# Editing a nanobody against DNA polymerase III subunit psi

The target is DNA polymerase III subunit psi from Ferrimonas: MSKLSNKLSLRHTAVLQQMGITPYVVPEKPAELCLVNVDDSALQHPLILDVLALLQLEPSQCKVAPEQATVKAKRYWQLKHDMPTRPTHLNTATLAELAEPAAKRRLWQRLQSWL

The starting nanobody, numbered sequentially along its chain, is: DVQLVESGGGLVQAGGSLRLSCAASGFTFSDYTMYWGRQAPGKGREWVSGINKKSGSPAYASSVKGRFTISRDNAKNTLYLQMNNLKPEDTALYYCARVTRRPQSDDLDGLFHWGQGTQVTVSS

Predicted structure:
Amino acid sequence: MSKLSNKLSLRHTAVLQQMGITPYVVPEKPAELCLVNVDDSALQHPLILDVLALLQLEPSQCKVAPEQATVKAKRYWQLKHDMPTRPTHLNTATLAELAEPAAKRRLWQRLQSWL
Amino acid sequence: DVQLVESGGGLVQAGGSLRLSCAASGFTFSDYTMYWGRQAPGKGREWVSGINKKSGSPAYASSVKGRFTISRDNAKNTLYLQMNNLKPEDTALYYCARVTRRPQSDDLDGLFHWGQGTQVTVSS
């Protein structure tokens, strides 16, 4: 019941509406942060938990997505390509690559403008 | 030089209260999110609480939520931690911290300017 809205993408909702089917979707509050290119286990990963603490966030305020973000959130952390930080997007190496010390140091640098 | 000086620690019985203070100097205090961390004997340092620079919005580790209250007084350059209903597992050296602008370490501890800490000991 509470997971019904999480199973419907914006694209699926649009297709159903075009077919004359009105899906009953409860509007979700935006998550504080969505992590992209990770699975649910990431919210227990020590490095992820350290970053969440720096951002003053609990894992319960966060969502994950395996590929492009399909979840509305106030901010996104995309663990894919390391790129300059934007007000709503943190772009870093993948979680696996962040095991390397140089990648972690870059992560900390990317975080500075959000802290 | 950045200086963070903690005070207010001590020995207290379980269920008791303490108020920690952190006097800050050497930087524009109101420009920084501030943090409390702690280190129990034989353990690594852990995050306890933080308070946002702009809004003063607080955040807490789940182990202390509802018992601890972080606050700041930007006019006095002082950070506070009110600790209520203390438990023996709260025994630790408590540090206030500010994030460094030039992190050169790959671990979390190296990303902060830490104070010297103030000891809190909770007896059962």

Every structure and binding effect here is computed rather than measured, so read each as a prediction.

1. V99D puts an acid in the binder's CDR3, where valine grazes target L54 and L115. Introduced into the starting sequence, it produces a predicted loss in binding. No reliable pose emerges, but a charge probably suits these leucines poorly.

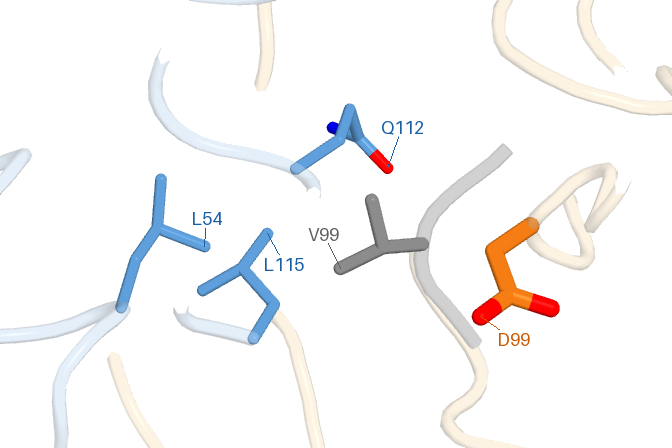
V99D beside target L54, Q112 and L115, with the old side chain gray, the new one orange and target residues blue. Throughout, dashed lines are the polar contacts of just the one model drawn; a bond that most other predictions lack is treated as absent in the text.

2. L108F enlarges a CDR3 residue that rests against target D50. Think of it as a predicted upgrade to binding, and this variant becomes the parent sequence for further edits. The ring keeps D50 and reaches target L54, likely covering more nonpolar surface. Hydrogen bonds to target Q56 and E58 also appear elsewhere.

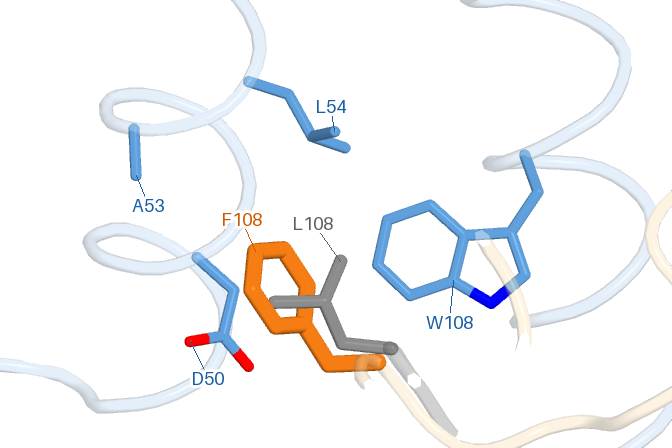
L108F with target D50, A53, L54 and W108.

3. A59Y replaces a small CDR2 residue lying against target Q56. After this edit, the predicted affinity is much lower. The model cannot place the binder confidently; perhaps a ring cannot fit where a methyl group did.

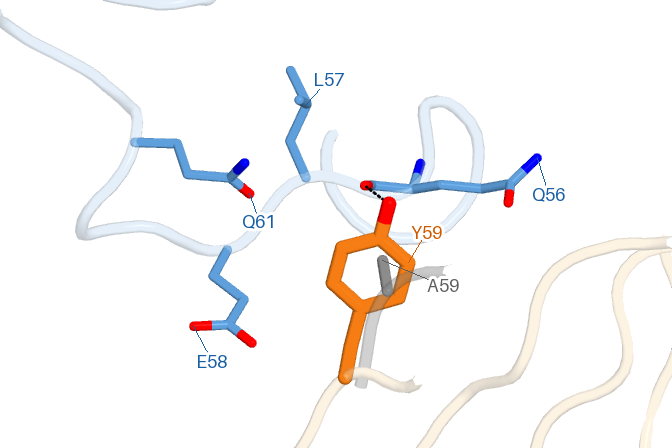
A59Y with target Q56, L57, E58 and Q61.

4. D107S removes a CDR3 charge that only brushes target W108. In simulations of the complex, the variant is predicted to bind more favorably than the parent sequence, and the edit stays. Serine is just as peripheral, but binder I51 gains a backbone hydrogen bond to target Q56 as binder T33 loses its own bond there, and binder P103 meets target Q112. The benefit may be indirect.

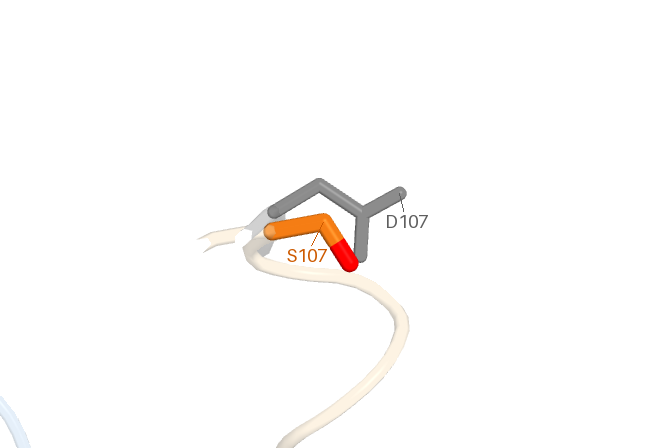
D107S, with no target residue near enough to draw.

5. F108L restores leucine where the binder's ring contacts target D50 and L54. Following this edit, the modeled complex shows severely impaired binding. Leucine hardly reaches D50, and the salt bridge from binder K65 to target E58 disappears. The ring's reach seems to steady the wider interface.

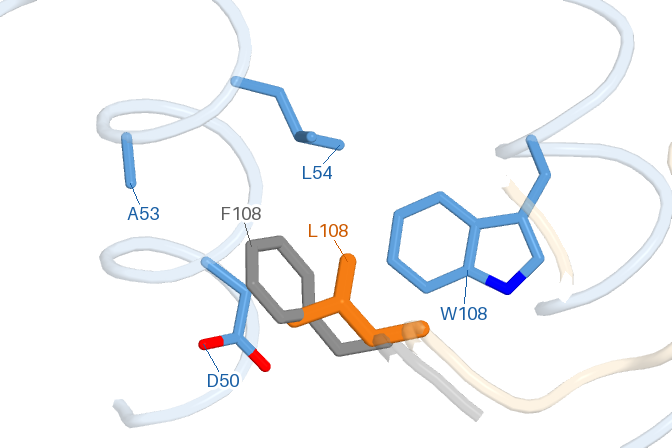
F108L with target D50, A53, L54 and W108.

6. F108A cuts that same ring, against target D50 and L54, down to a methyl group. Introduced into the parent sequence, it produces a large predicted loss in binding. Alanine makes no lasting contact and the binder shifts, again suggesting that the ring holds the pose.

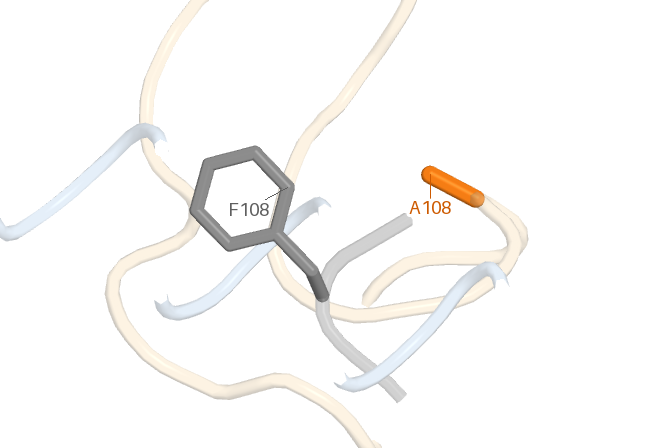
F108A, with the old binder overlaid on the new pose and no target residue in range.

7. S105L, F108I and L111K arrive together in CDR3. S105 skims target R105 and W108, F108 contacts target D50 and L54, and L111 sits against target L54 and W108. Think of the trio as a major predicted downgrade. There is no dependable pose. Losing the ring or putting lysine against nonpolar residues could each hurt, but this variant cannot separate them.

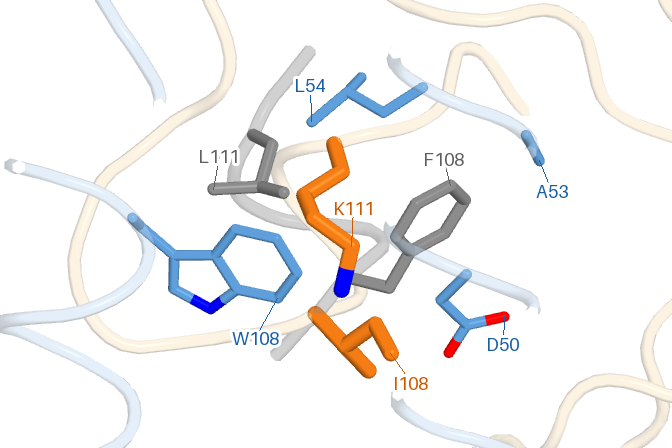
F108I and L111K with target D50, A53, L54 and W108.

8. T33Y, M34S and D106Q span two loops. In CDR1, T33 leans on target Q56 and M34 grazes it. In CDR3, D106 contacts target P101, forms a salt bridge with target K104 and makes a backbone hydrogen bond to target W108. After these edits, the computed affinity is much lower. With no trustworthy pose the cause is unclear, though position 34 usually faces a nanobody's core, where serine could weaken the fold.

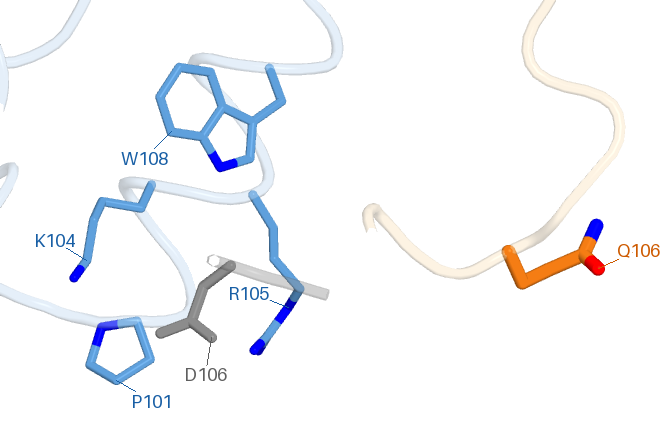
D106Q overlaid on the earlier pose, with target P101, K104, R105 and W108.

9. I51N alters a CDR2 residue that has a backbone hydrogen bond to target Q56. In simulations, the variant is predicted to bind less favorably than the parent sequence. That bond goes, as does binder P103's contact with target Q112. Asparagine may support the local backbone less well than branched isoleucine.

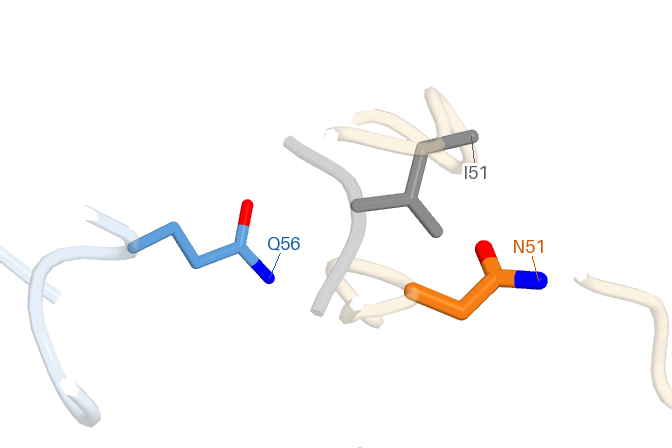
I51N with target Q56.

10. V99F enlarges a CDR3 valine that now rests on target L115. Following this edit, the modeled complex shows impaired binding. The ring adds contacts with target L54 and Q112, but binder L111 loses its hold on L54. The extra bulk may displace a useful neighbor.

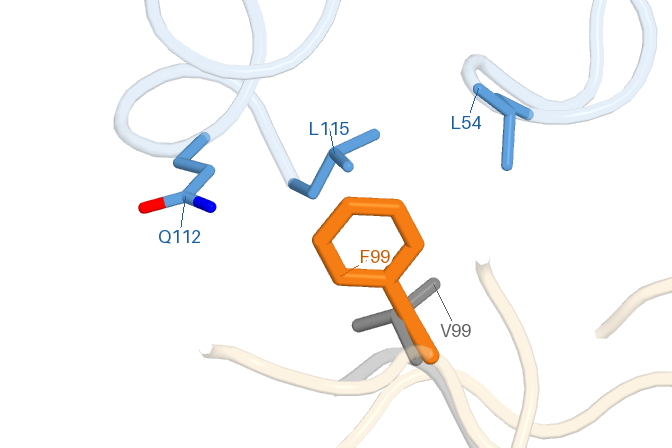
V99F with target L54, Q112 and L115.

11. Y35V replaces a CDR1 tyrosine that lies against target L54 and hydrogen bonds to its backbone. In the parent sequence, it produces a large predicted loss in binding. No convincing pose remains, plausibly because valine has neither the reach nor the hydroxyl for those two jobs.

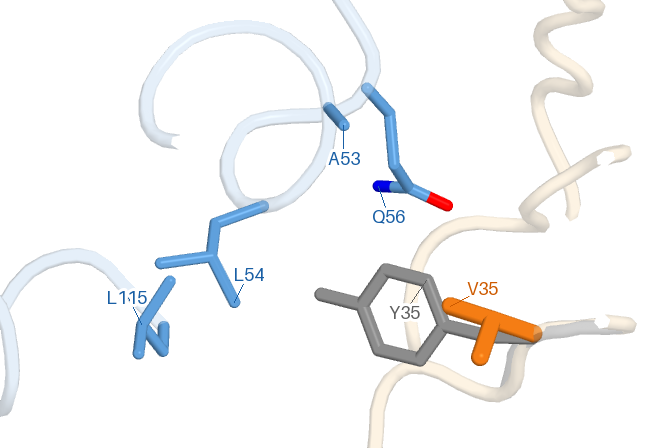
Y35V overlaid on the earlier pose, with target A53, L54, Q56 and L115.

12. F108R puts a positive charge where the binder's ring meets target D50 and L54. Think of it as a predicted downgrade to binding. Although D50 is acidic, arginine finds no stable partner and the binder docks differently. Nonpolar packing seems to matter more here than a possible charge pair.

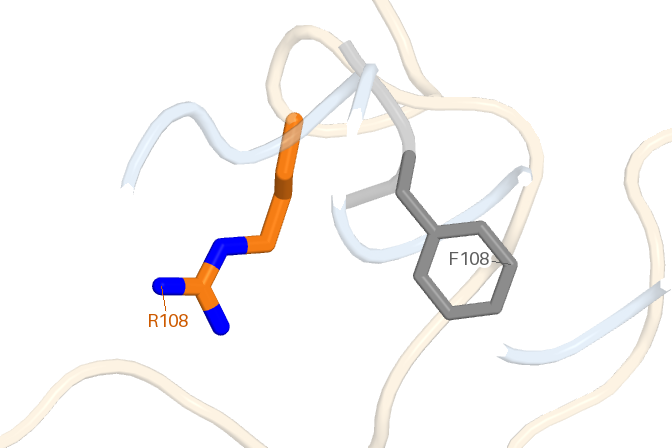
F108R, with the old binder overlaid on the new pose and no target residue in range.

13. D106I removes the CDR3 acid that pairs with target K104 and also contacts target P101 and W108. After this edit, the predicted affinity is about the same, so the parent sequence keeps D106. Isoleucine retains P101 and the backbone bond to W108, and picks up target R105. New packing may offset the lost salt bridge, or the bridge may contribute little.

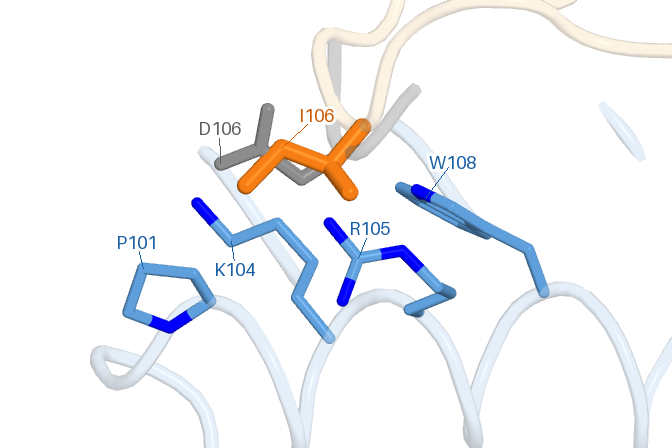
D106I with target P101, K104, R105 and W108.

14. Y35V, G50N and S105W change all three CDRs. Y35 grips target L54, G50 lightly touches target Q56, and S105 skims target R105 and W108. In simulations, the variant is predicted to bind far less favorably than the parent sequence. Its pose is uncertain. Y35V alone does similar damage, so we learn little about the other two edits.

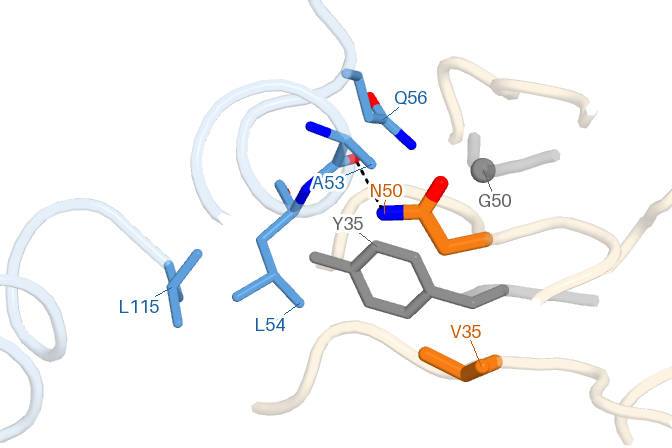
G50N and Y35V with target A53, L54, Q56 and L115.

15. N52K, R102F and S105L change loosely engaged positions. In CDR2, N52 brushes target Q56; in CDR3, R102 has no regular partner and S105 skims target R105 and W108. Following these edits, the modeled complex shows improved binding, and all three carry forward. The pose shifts, and L105 nestles against target K104, L107 and W108, while K52 and F102 make little or no contact. Leucine's packing is a plausible cause, but no variant isolates it, and S105L is also part of the losing variant 7.

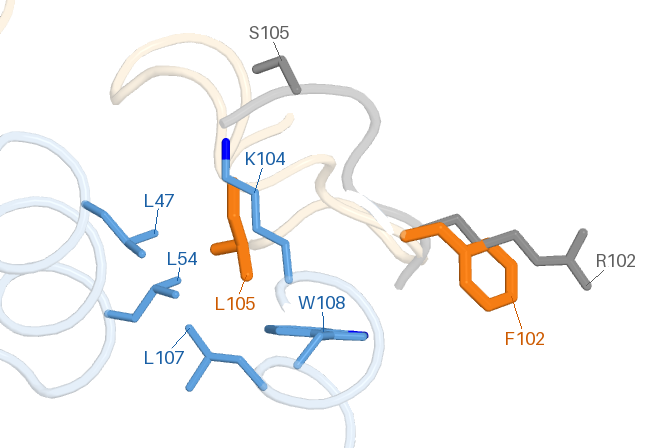
S105L and R102F, with the old binder overlaid on the new pose, near target L47, L54, K104, L107 and W108.

16. I51T shrinks a CDR2 residue that now only grazes target Q56. Introduced into the parent sequence, it produces a predicted gain in binding and is kept. Threonine itself hardly touches Q56, but binder M34 gains a backbone hydrogen bond to it. Unlike asparagine, threonine keeps isoleucine's branching next to the backbone, which may preserve the strand while letting its neighbors settle.

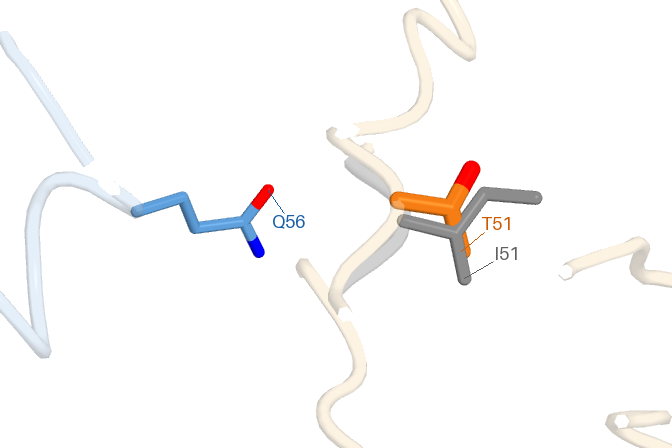
I51T with target Q56.

17. P103L replaces a CDR3 proline resting on target W108. Think of it as a large predicted downgrade to binding. Leucine holds no contact, the pose shifts, and binder F102 moves onto target R105 and W108. Binder M34 also loses its bond to target Q56. Proline's rigidity probably helps shape the loop.

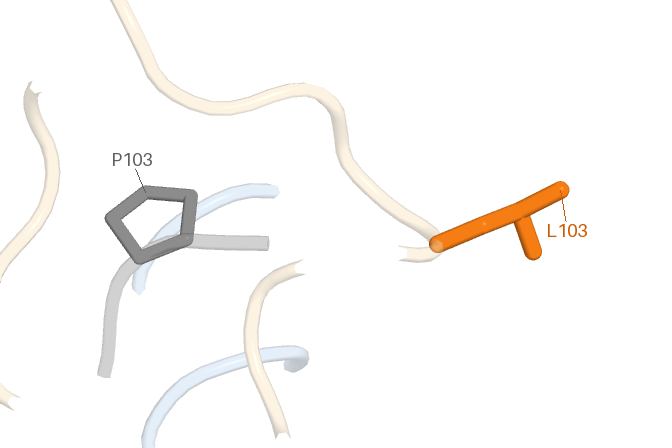
P103L, with the old binder overlaid on the new pose and no target residue in range.

18. F108Y adds a hydroxyl to the binder's phenylalanine, which now contacts target A53 and makes a backbone hydrogen bond to target D50. After this edit, the predicted affinity is much lower. In a shifted pose, tyrosine makes a backbone bond to target K104 instead, and binder Y35 loses its hydrogen bond to target L54. The ring's original site may not accommodate a polar tip.

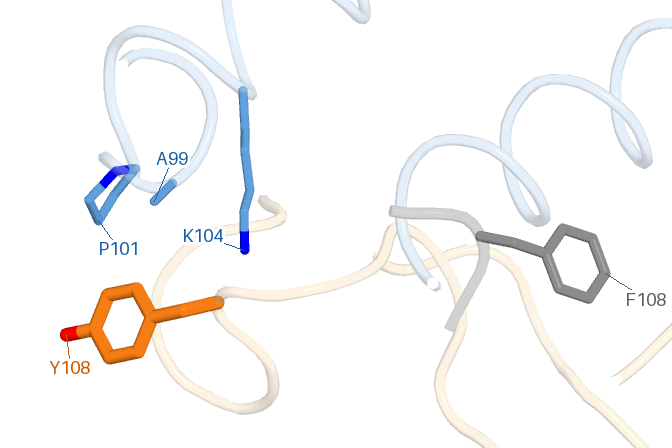
F108Y, with the old binder overlaid on the new pose, near target A99, P101 and K104.

The best design overall is variant 16, which carries I51T, N52K, R102F, S105L, D107S and L108F. It is predicted to bind far better than the start, with a confidently modeled interface.

Its sequence is: DVQLVESGGGLVQAGGSLRLSCAASGFTFSDYTMYWGRQAPGKGREWVSGTKKKSGSPAYASSVKGRFTISRDNAKNTLYLQMNNLKPEDTALYYCARVTRFPQLDSFDGLFHWGQGTQVTVSS

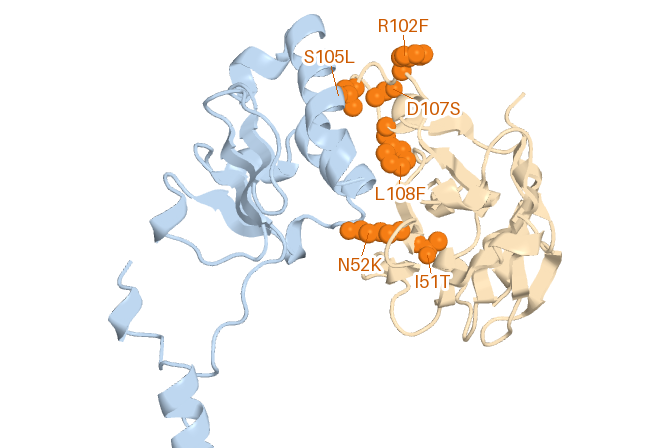
The final complex, with the target pale blue, the binder pale orange and side chains that differ from the start as orange spheres.

What does this target want from a binder? The predictions favor nonpolar cover over its helical residues A53, L54 and W108, bordered by hydrogen bonds to its loop residues Q56 and E58. On the binder, the clearest preferences are tyrosine at 35, which both contacts and hydrogen bonds to target L54; phenylalanine at 108, which beats leucine, alanine, arginine and tyrosine; and proline at 103, against target W108.

Binder V99, L105, L111 and F112 complete the nonpolar face, although only V99 is tested alone. Along the target's Q56 and E58, binder W47 and A59 provide packing while M34 and S62 provide hydrogen bonds. The models also prefer threonine at binder position 51 and serine over aspartate at 107, probably for indirect reasons.

The predictions argue against a bulky ring at binder position 59, an acid or a ring at 99, and shortening Y35. They give little support for chasing charge pairs: arginine at binder position 108 does not hold target D50, and isoleucine can replace the salt-bridging binder D106 at about no predicted cost. Close fit appears to count for more than added size or charge.